Sequence changes in a minibinder against a putative Xanthomonas toxin

The target was a putative toxin from Xanthomonas, or possibly one domain of it.

Target sequence: MASEIRVLDAIGEVKNTEKIVTSHGSTIPDFQNVRQVGEIKDTKRVSDTAQLKAQREHANNTGRDHVVVTGENTKVSKTVEQQSKVIRRDDLGPLK

Starting binder, the initial reference: MSEEDDDDDFDEEDIEDFEREIRRTGSATAAIIALYGDFKDLDDPLTQAMISSFIRRFRRARRRRE

This is the structural model for those sequences.
Amino acid sequence: MASEIRVLDAIGEVKNTEKIVTSHGSTIPDFQNVRQVGEIKDTKRVSDTAQLKAQREHANNTGRDHVVVTGENTKVSKTVEQQSKVIRRDDLGPLK
Amino acid sequence: MSEEDDDDDFDEEDIEDFEREIRRTGSATAAIIALYGDFKDLDDPLTQAMISSFIRRFRRARRRRE
Repeated sequence: MASEIRVLDAIGEVKNTEKIVTSHGSTIPDFQNVRQVGEIKDTKRVSDTAQLKAQREHANNTGRDHVVVTGENTKVSKTVEQQSKVIRRDDLGPLK
Repeated sequence: MSEEDDDDDFDEEDIEDFEREIRRTGSATAAIIALYGDFKDLDDPLTQAMISSFIRRFRRARRRRE
């Protein structure tokens, strides 16, 4: 089962298909609601890429939180931890 | 804005992880896949050219921090 589908189900969100356009480029956040612009990263590392910068800019411009969902052992760059809300799950990223 | 004013910020820990993964996997391509292989952006129509561009950005960021 794709981890994206599992996480979306667990948090009660549907997959977002709306493209957002920002000064950093265009991206399609994994989920988007009245409070959040979110991305699910089932990865070993999360860096402050153009994708995340675009989502954060959009979140800020619309009064929302930028949320990045990662694994408990995912290495997350300092800027992302400081400027986005990182939510860690034990079923994503590398095992302990 | 020029390509060198990149949209991706790779800090020292990012570069150290990349180098460690290169040592572990034996390949810069394998290292990028191992670290960031969410694959939504990298697997779609992606080619070696796109992976190579990503690696070049990593190496450029590393040079700028040295």

All structures and effects of substitutions were computed predictions, and none was measured.

Variant 1. D9A, F10L and D11F made the modelled interaction much weaker. In the binder's N-terminal loop, D9 had rested against target D48 and F10 against target S47, while D11 had no stable partner. Shortening the two contacting side chains may have loosened the loop, but no reliable pose emerged to show this.

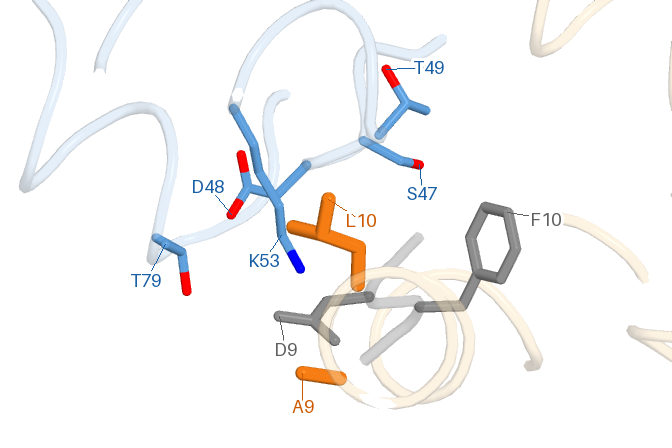
D9A and F10L overlaid on the reference pose near target S47 and D48, with old side chains gray, new ones orange and target residues blue. In every panel, a dashed line is a polar contact in that particular model; the text follows the consensus of the predictions, so the two can differ.

Variant 2. D8K, D11N and G37T were predicted to impair binding. Binder loop positions 8 and 11 lacked persistent contacts before and after, and position 37 still only grazed target T43. The binder shifted, with its D6 hydrogen-bonding to target S47 and its K40 settling against target E4 and D30. These contacts did not explain the decline.

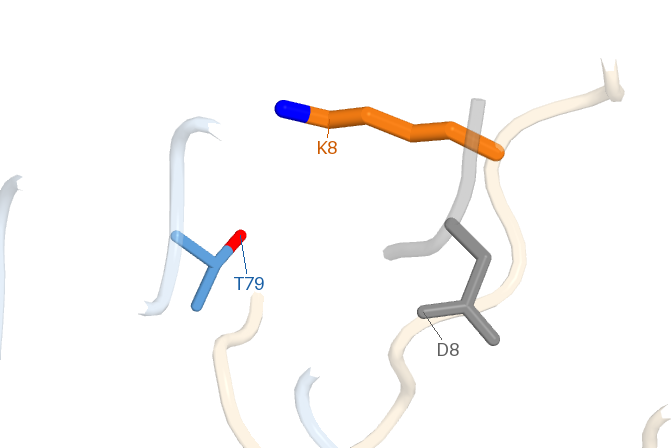
D8K near target T79, with the old binder overlaid on the new pose.

Variant 3. D7M, D14N and D38F were expected to hurt severely. D14, in the binder's first helix, had formed a salt bridge with target R45, which neutral asparagine cannot make. Binder loop residue D38 had lain against target T43, close to the like-charged E39, while D7 had no regular partner. Any benefit from removing that repulsion could not be seen, as the placement became uncertain.

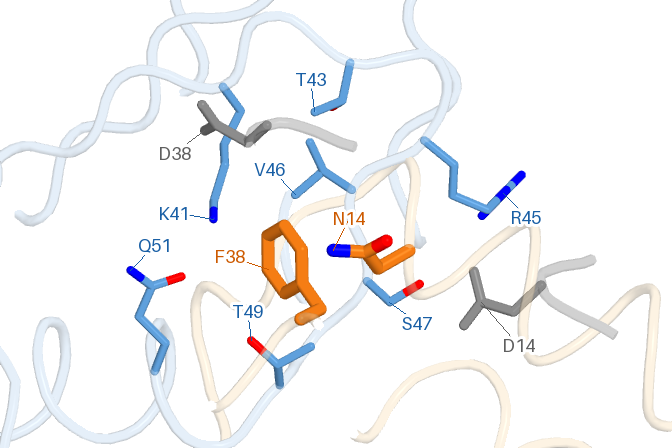
D38F and D14N overlaid on the reference pose, with target K41, T43 and R45.

Variant 4. With D7F, D9N and D14Y, predicted binding fell sharply. The substitutions removed acidic groups at binder position 14, beside target R45, at position 9, beside target D48, and at the unengaged position 7. Losing the attraction to R45 was a plausible cause, although the model gave no dependable arrangement.

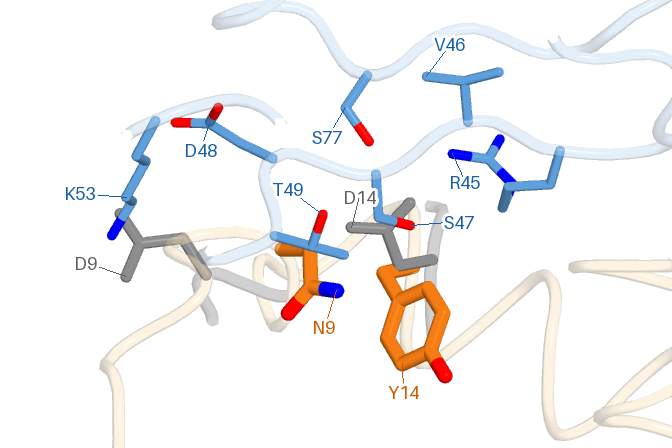
D9N and D14Y overlaid on the reference pose near target R45 and D48.

Variant 5. D14Q and L35S greatly weakened the modelled interaction. L35, in the binder's second helix, had packed against target R45 and made backbone hydrogen bonds to target K44 and R45. Serine retains the backbone groups but offers little nonpolar surface, and glutamine lacks the charge of D14. Both substitutions may therefore have loosened the hold on R45, though the pose was unresolved.

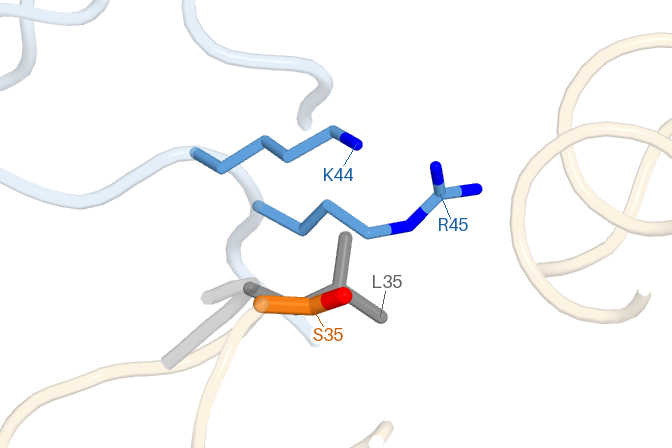
L35S beside target K44 and R45.

Variant 6. D9E, D11N and L35F were predicted to impair binding substantially, and left no trustworthy pose. In the binder loop, they lengthened the acid beside target D48 and neutralized the unpaired D11. Phenylalanine kept position 35 hydrophobic, but its ring may have fitted poorly where the binder backbone met target K44 and R45.

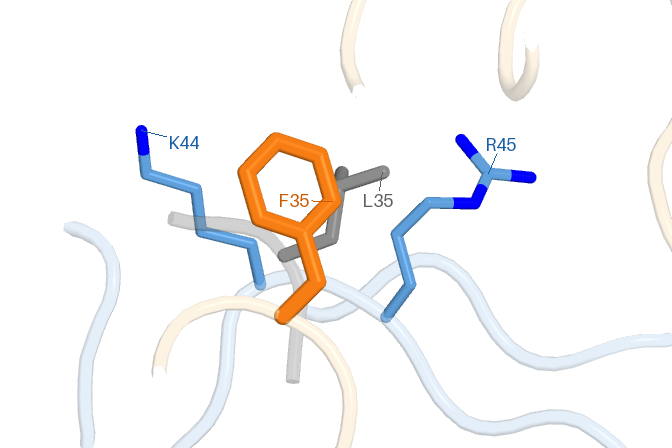
L35F next to target K44 and R45.

Variant 7. The modelled interaction was weaker with D9Y, D17V and E21W. Valine removed the charge with which D17, in the binder's first helix, had paired with target R45. Aromatic rings replaced binder D9, next to target D48, and E21, which had no lasting contact. The missing salt bridge may have mattered, but the binder could not be placed with confidence.

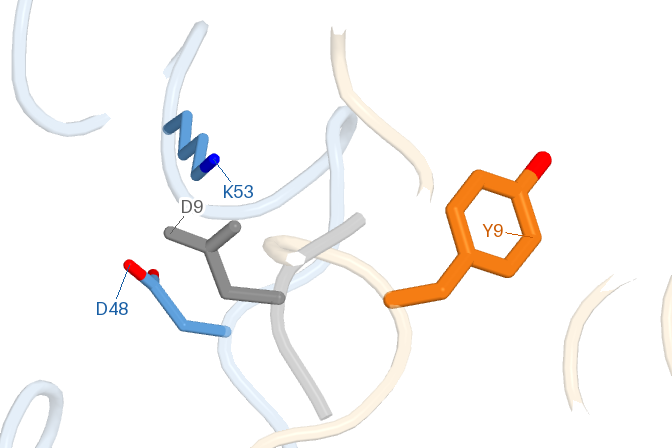
D9Y overlaid on the reference pose, with target D48 and K53.

Variant 8. D9E, F10L and E21L were expected to hurt, again without a reliable pose. They altered the binder loop where it met target S47 and D48, and removed an unpaired acid from the first helix. Because the binder residues facing target R45 were unchanged, the result suggested that the loop might also be sensitive.

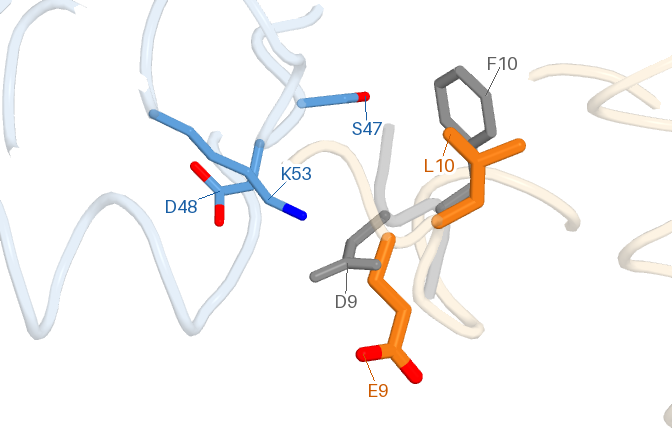
D9E and F10L overlaid on the reference pose beside target S47 and D48.

Variant 9. D7Y, D14Y and G37L brought a large drop in predicted binding, with no clear placement. Binder position 7 had been free of stable contacts, and tyrosine at 14 again removed an acidic partner of target R45. Leucine replaced a binder glycine that had just brushed target T43, possibly restricting the loop after the second helix.

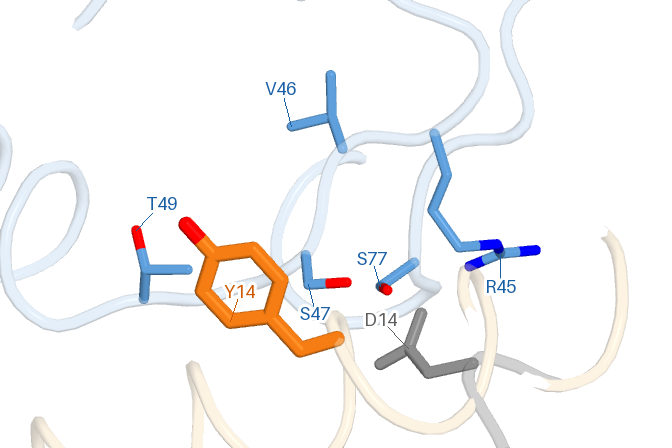
D14Y overlaid on the reference pose near target R45, V46 and S47.

Variant 10. S2D, D14F and M50A left the modelled interaction far weaker and the pose uncertain. Neither binder S2, near the N-terminus, nor M50, in the third helix, had consistently touched the target. Every replacement of D14, whether amide or aromatic, had now accompanied a large decline. This pointed to its charge, although it was never changed alone.

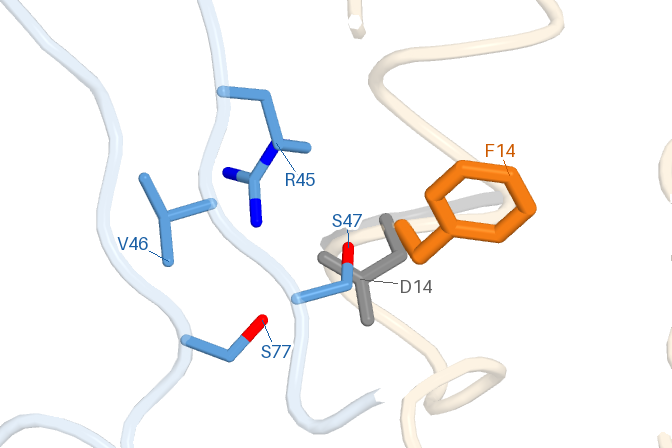
D14F overlaid on the reference pose, with target R45, V46 and S47.

Variant 11. D11H, L35W and D38E were expected to hurt considerably, and no credible pose remained. Binder D11 had been unpaired, and glutamate at 38 preserved the negative charge near target E39. Tryptophan added bulk beside target K44 and R45. Smaller and larger replacements of L35 had both fared poorly, consistent with a need for leucine's shape, though other substitutions were always present.

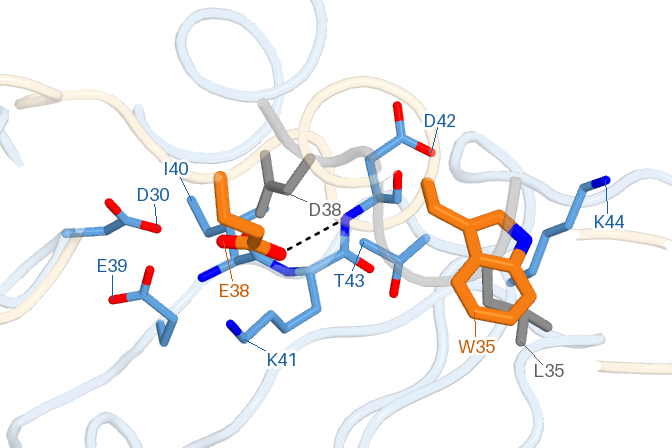
D38E and L35W near target E39, T43 and K44.

Variant 12. D7E, L46M and F54L strengthened the modelled interaction, and this variant became the reference. Binder position 7 stayed unengaged, but the third helix gained contacts. Where L46 and F54 had lacked stable partners, M46 packed against target G25, S26, T27, A50 and Q51, and L54 against target T49. Binder M50 also reached target Q51, and binder D38 formed a salt bridge with target K41. Methionine's flexible, unbranched chain may have suited this patch of mostly small residues, although its contribution was not isolated.

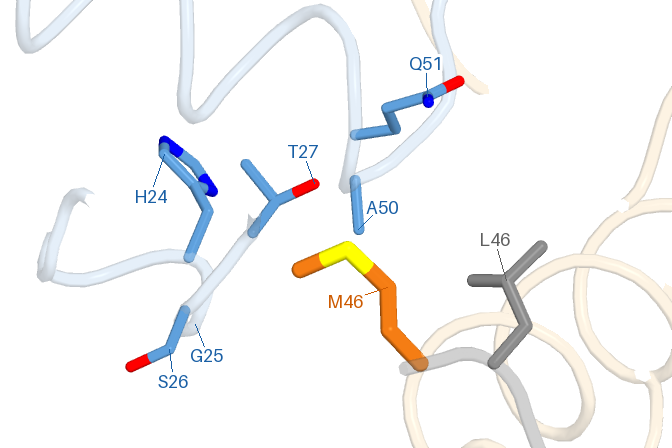
L46M among target G25, S26, T27, A50 and Q51, with the old binder overlaid on the new pose.

Variant 13. E4D and F18M were predicted to improve binding and were carried into the reference. Neither binder position, in the N-terminal loop and first helix respectively, held a target contact before or after, so the effect was presumably indirect. Binder R57 gained a hydrogen bond to the backbone of target D48, while approaching the like-charged K53. Salt bridges from binder D6 to target K53 and from binder D38 to target K41 disappeared.

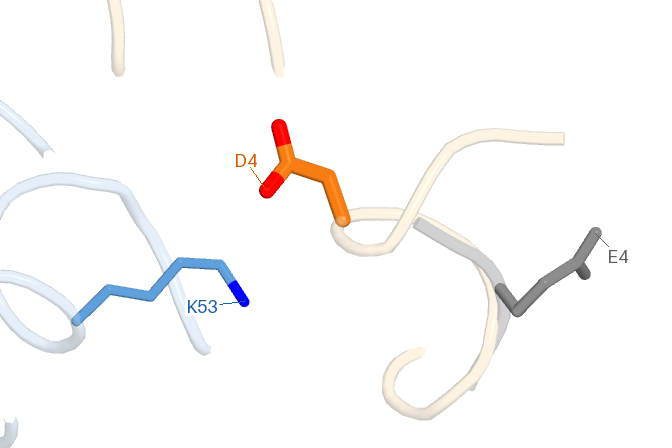
E4D near target K53, with the old binder overlaid on the new pose.

Variant 14. S2P, I15V and E66Q were expected to help, and the reference was updated to include them. These positions, at the binder's ends and in its first helix, remained without regular target partners. Binder D14 lost its salt bridge to target R45, so that particular pairing appeared dispensable in this design. The contacts did not account for the gain.

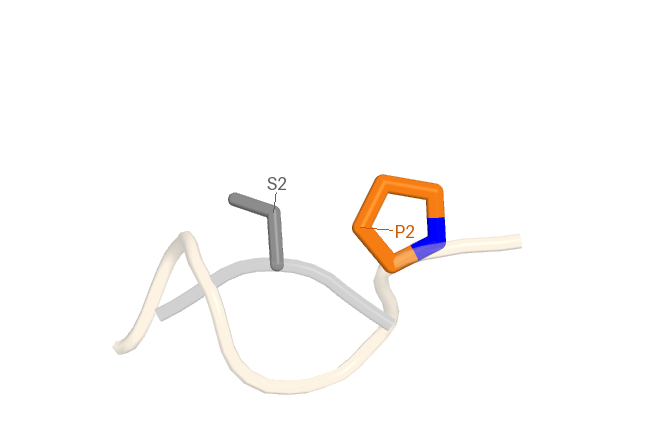
S2P, with the old binder overlaid on the new pose and no target residue close enough to draw.

Variant 15. E13L, D17E and G37M weakened the modelled interaction. In the reference, E13 of the binder's first helix formed salt bridges with target R45 and K75, whereas leucine made no stable contact. Binder E17 kept the bridge to target R45, and M37 only skimmed target T43. Binder D14 regained R45, but binder D8 lost its contacts with target D48 and S77. Removing an acid between basic residues was a likely contributor.

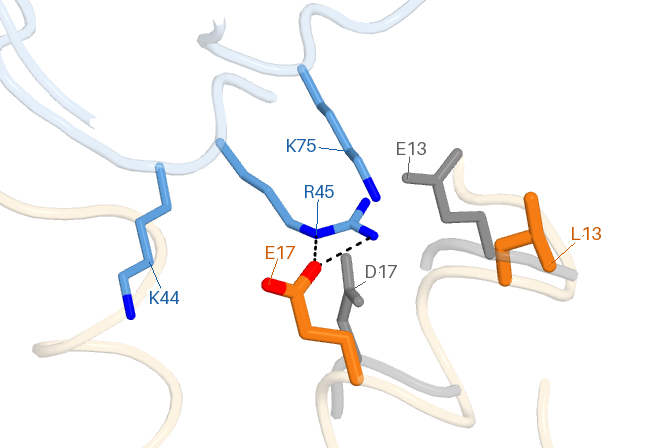
E13L and D17E with target K44, R45 and K75.

Variant 16. D11N and M46A were predicted to impair binding markedly. The salt bridge that binder D11 now made with target K75 became a hydrogen bond, and alanine at 46 lost all of methionine's packing against target G25–T27, A50 and Q51. Binder D8 also released target S47 and D48, although binder D14 and D17 gained contacts with target R45. Alanine was probably too short to fill the patch, but the lost charge may have shared responsibility.

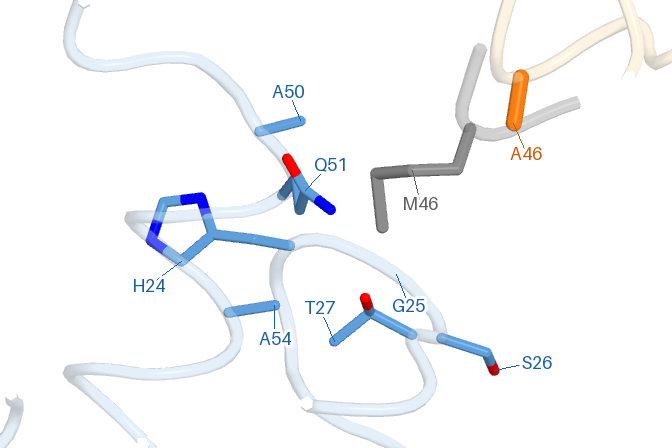
M46A facing target G25, S26, T27, A50 and Q51.

Variant 17. E16R and F58Y left predicted binding essentially unchanged and were not retained. Neither position, in the binder's first and third helices, engaged the target consistently in either form. This may explain why even a charge reversal was tolerated.

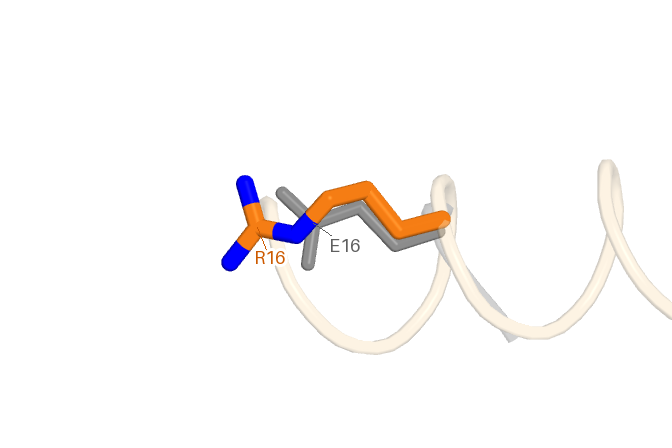
E16R, with no target residue near enough to be drawn.

The best design overall was variant 14, which carried S2P, E4D, D7E, I15V, F18M, L46M, F54L and E66Q. Its interface was confidently modelled, and its predicted binding was far stronger than that of the starting binder.

Final sequence: MPEDDDEDDFDEEDVEDMEREIRRTGSATAAIIALYGDFKDLDDPMTQAMISSLIRRFRRARRRRQ

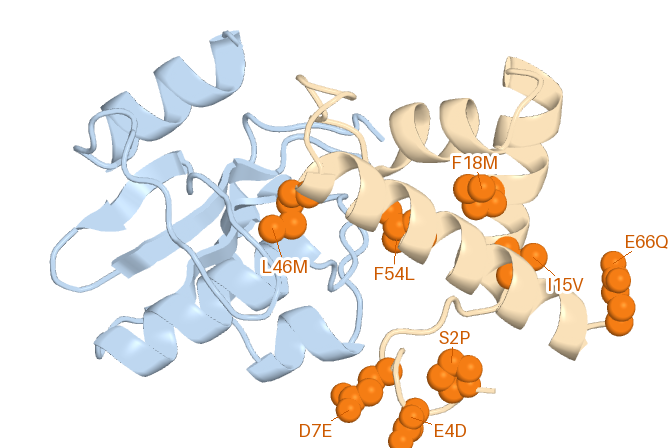
The final complex, with the target pale blue, the binder pale orange and side chains that differ from the start shown as orange spheres.

The predictions favored acidic binder residues facing the target's basic side chains: D11, E13 and D14 at K75, and E13 and D17 at R45. They also favored leucine at binder position 35, with its backbone hydrogen-bonded to target K44 and R45, next to Y36, which packed along target R45–S47. In the third helix, they favored a long, flexible nonpolar side chain, M46, against target G25–T27, A50 and Q51, supported by M50 and L54 at target T49. Hydrogen bonding completed the interface, with binder D8 and R57 reaching target S47 and the D48 backbone, and D8 also reaching target S77 and T79.

The predictions disfavored neutralizing the binder's interface acids, replacing L35 with serine or an aromatic residue, shortening M46, and altering D9 or F10 in the starting design. Because substitutions were always made in groups, each of these preferences remained an inference.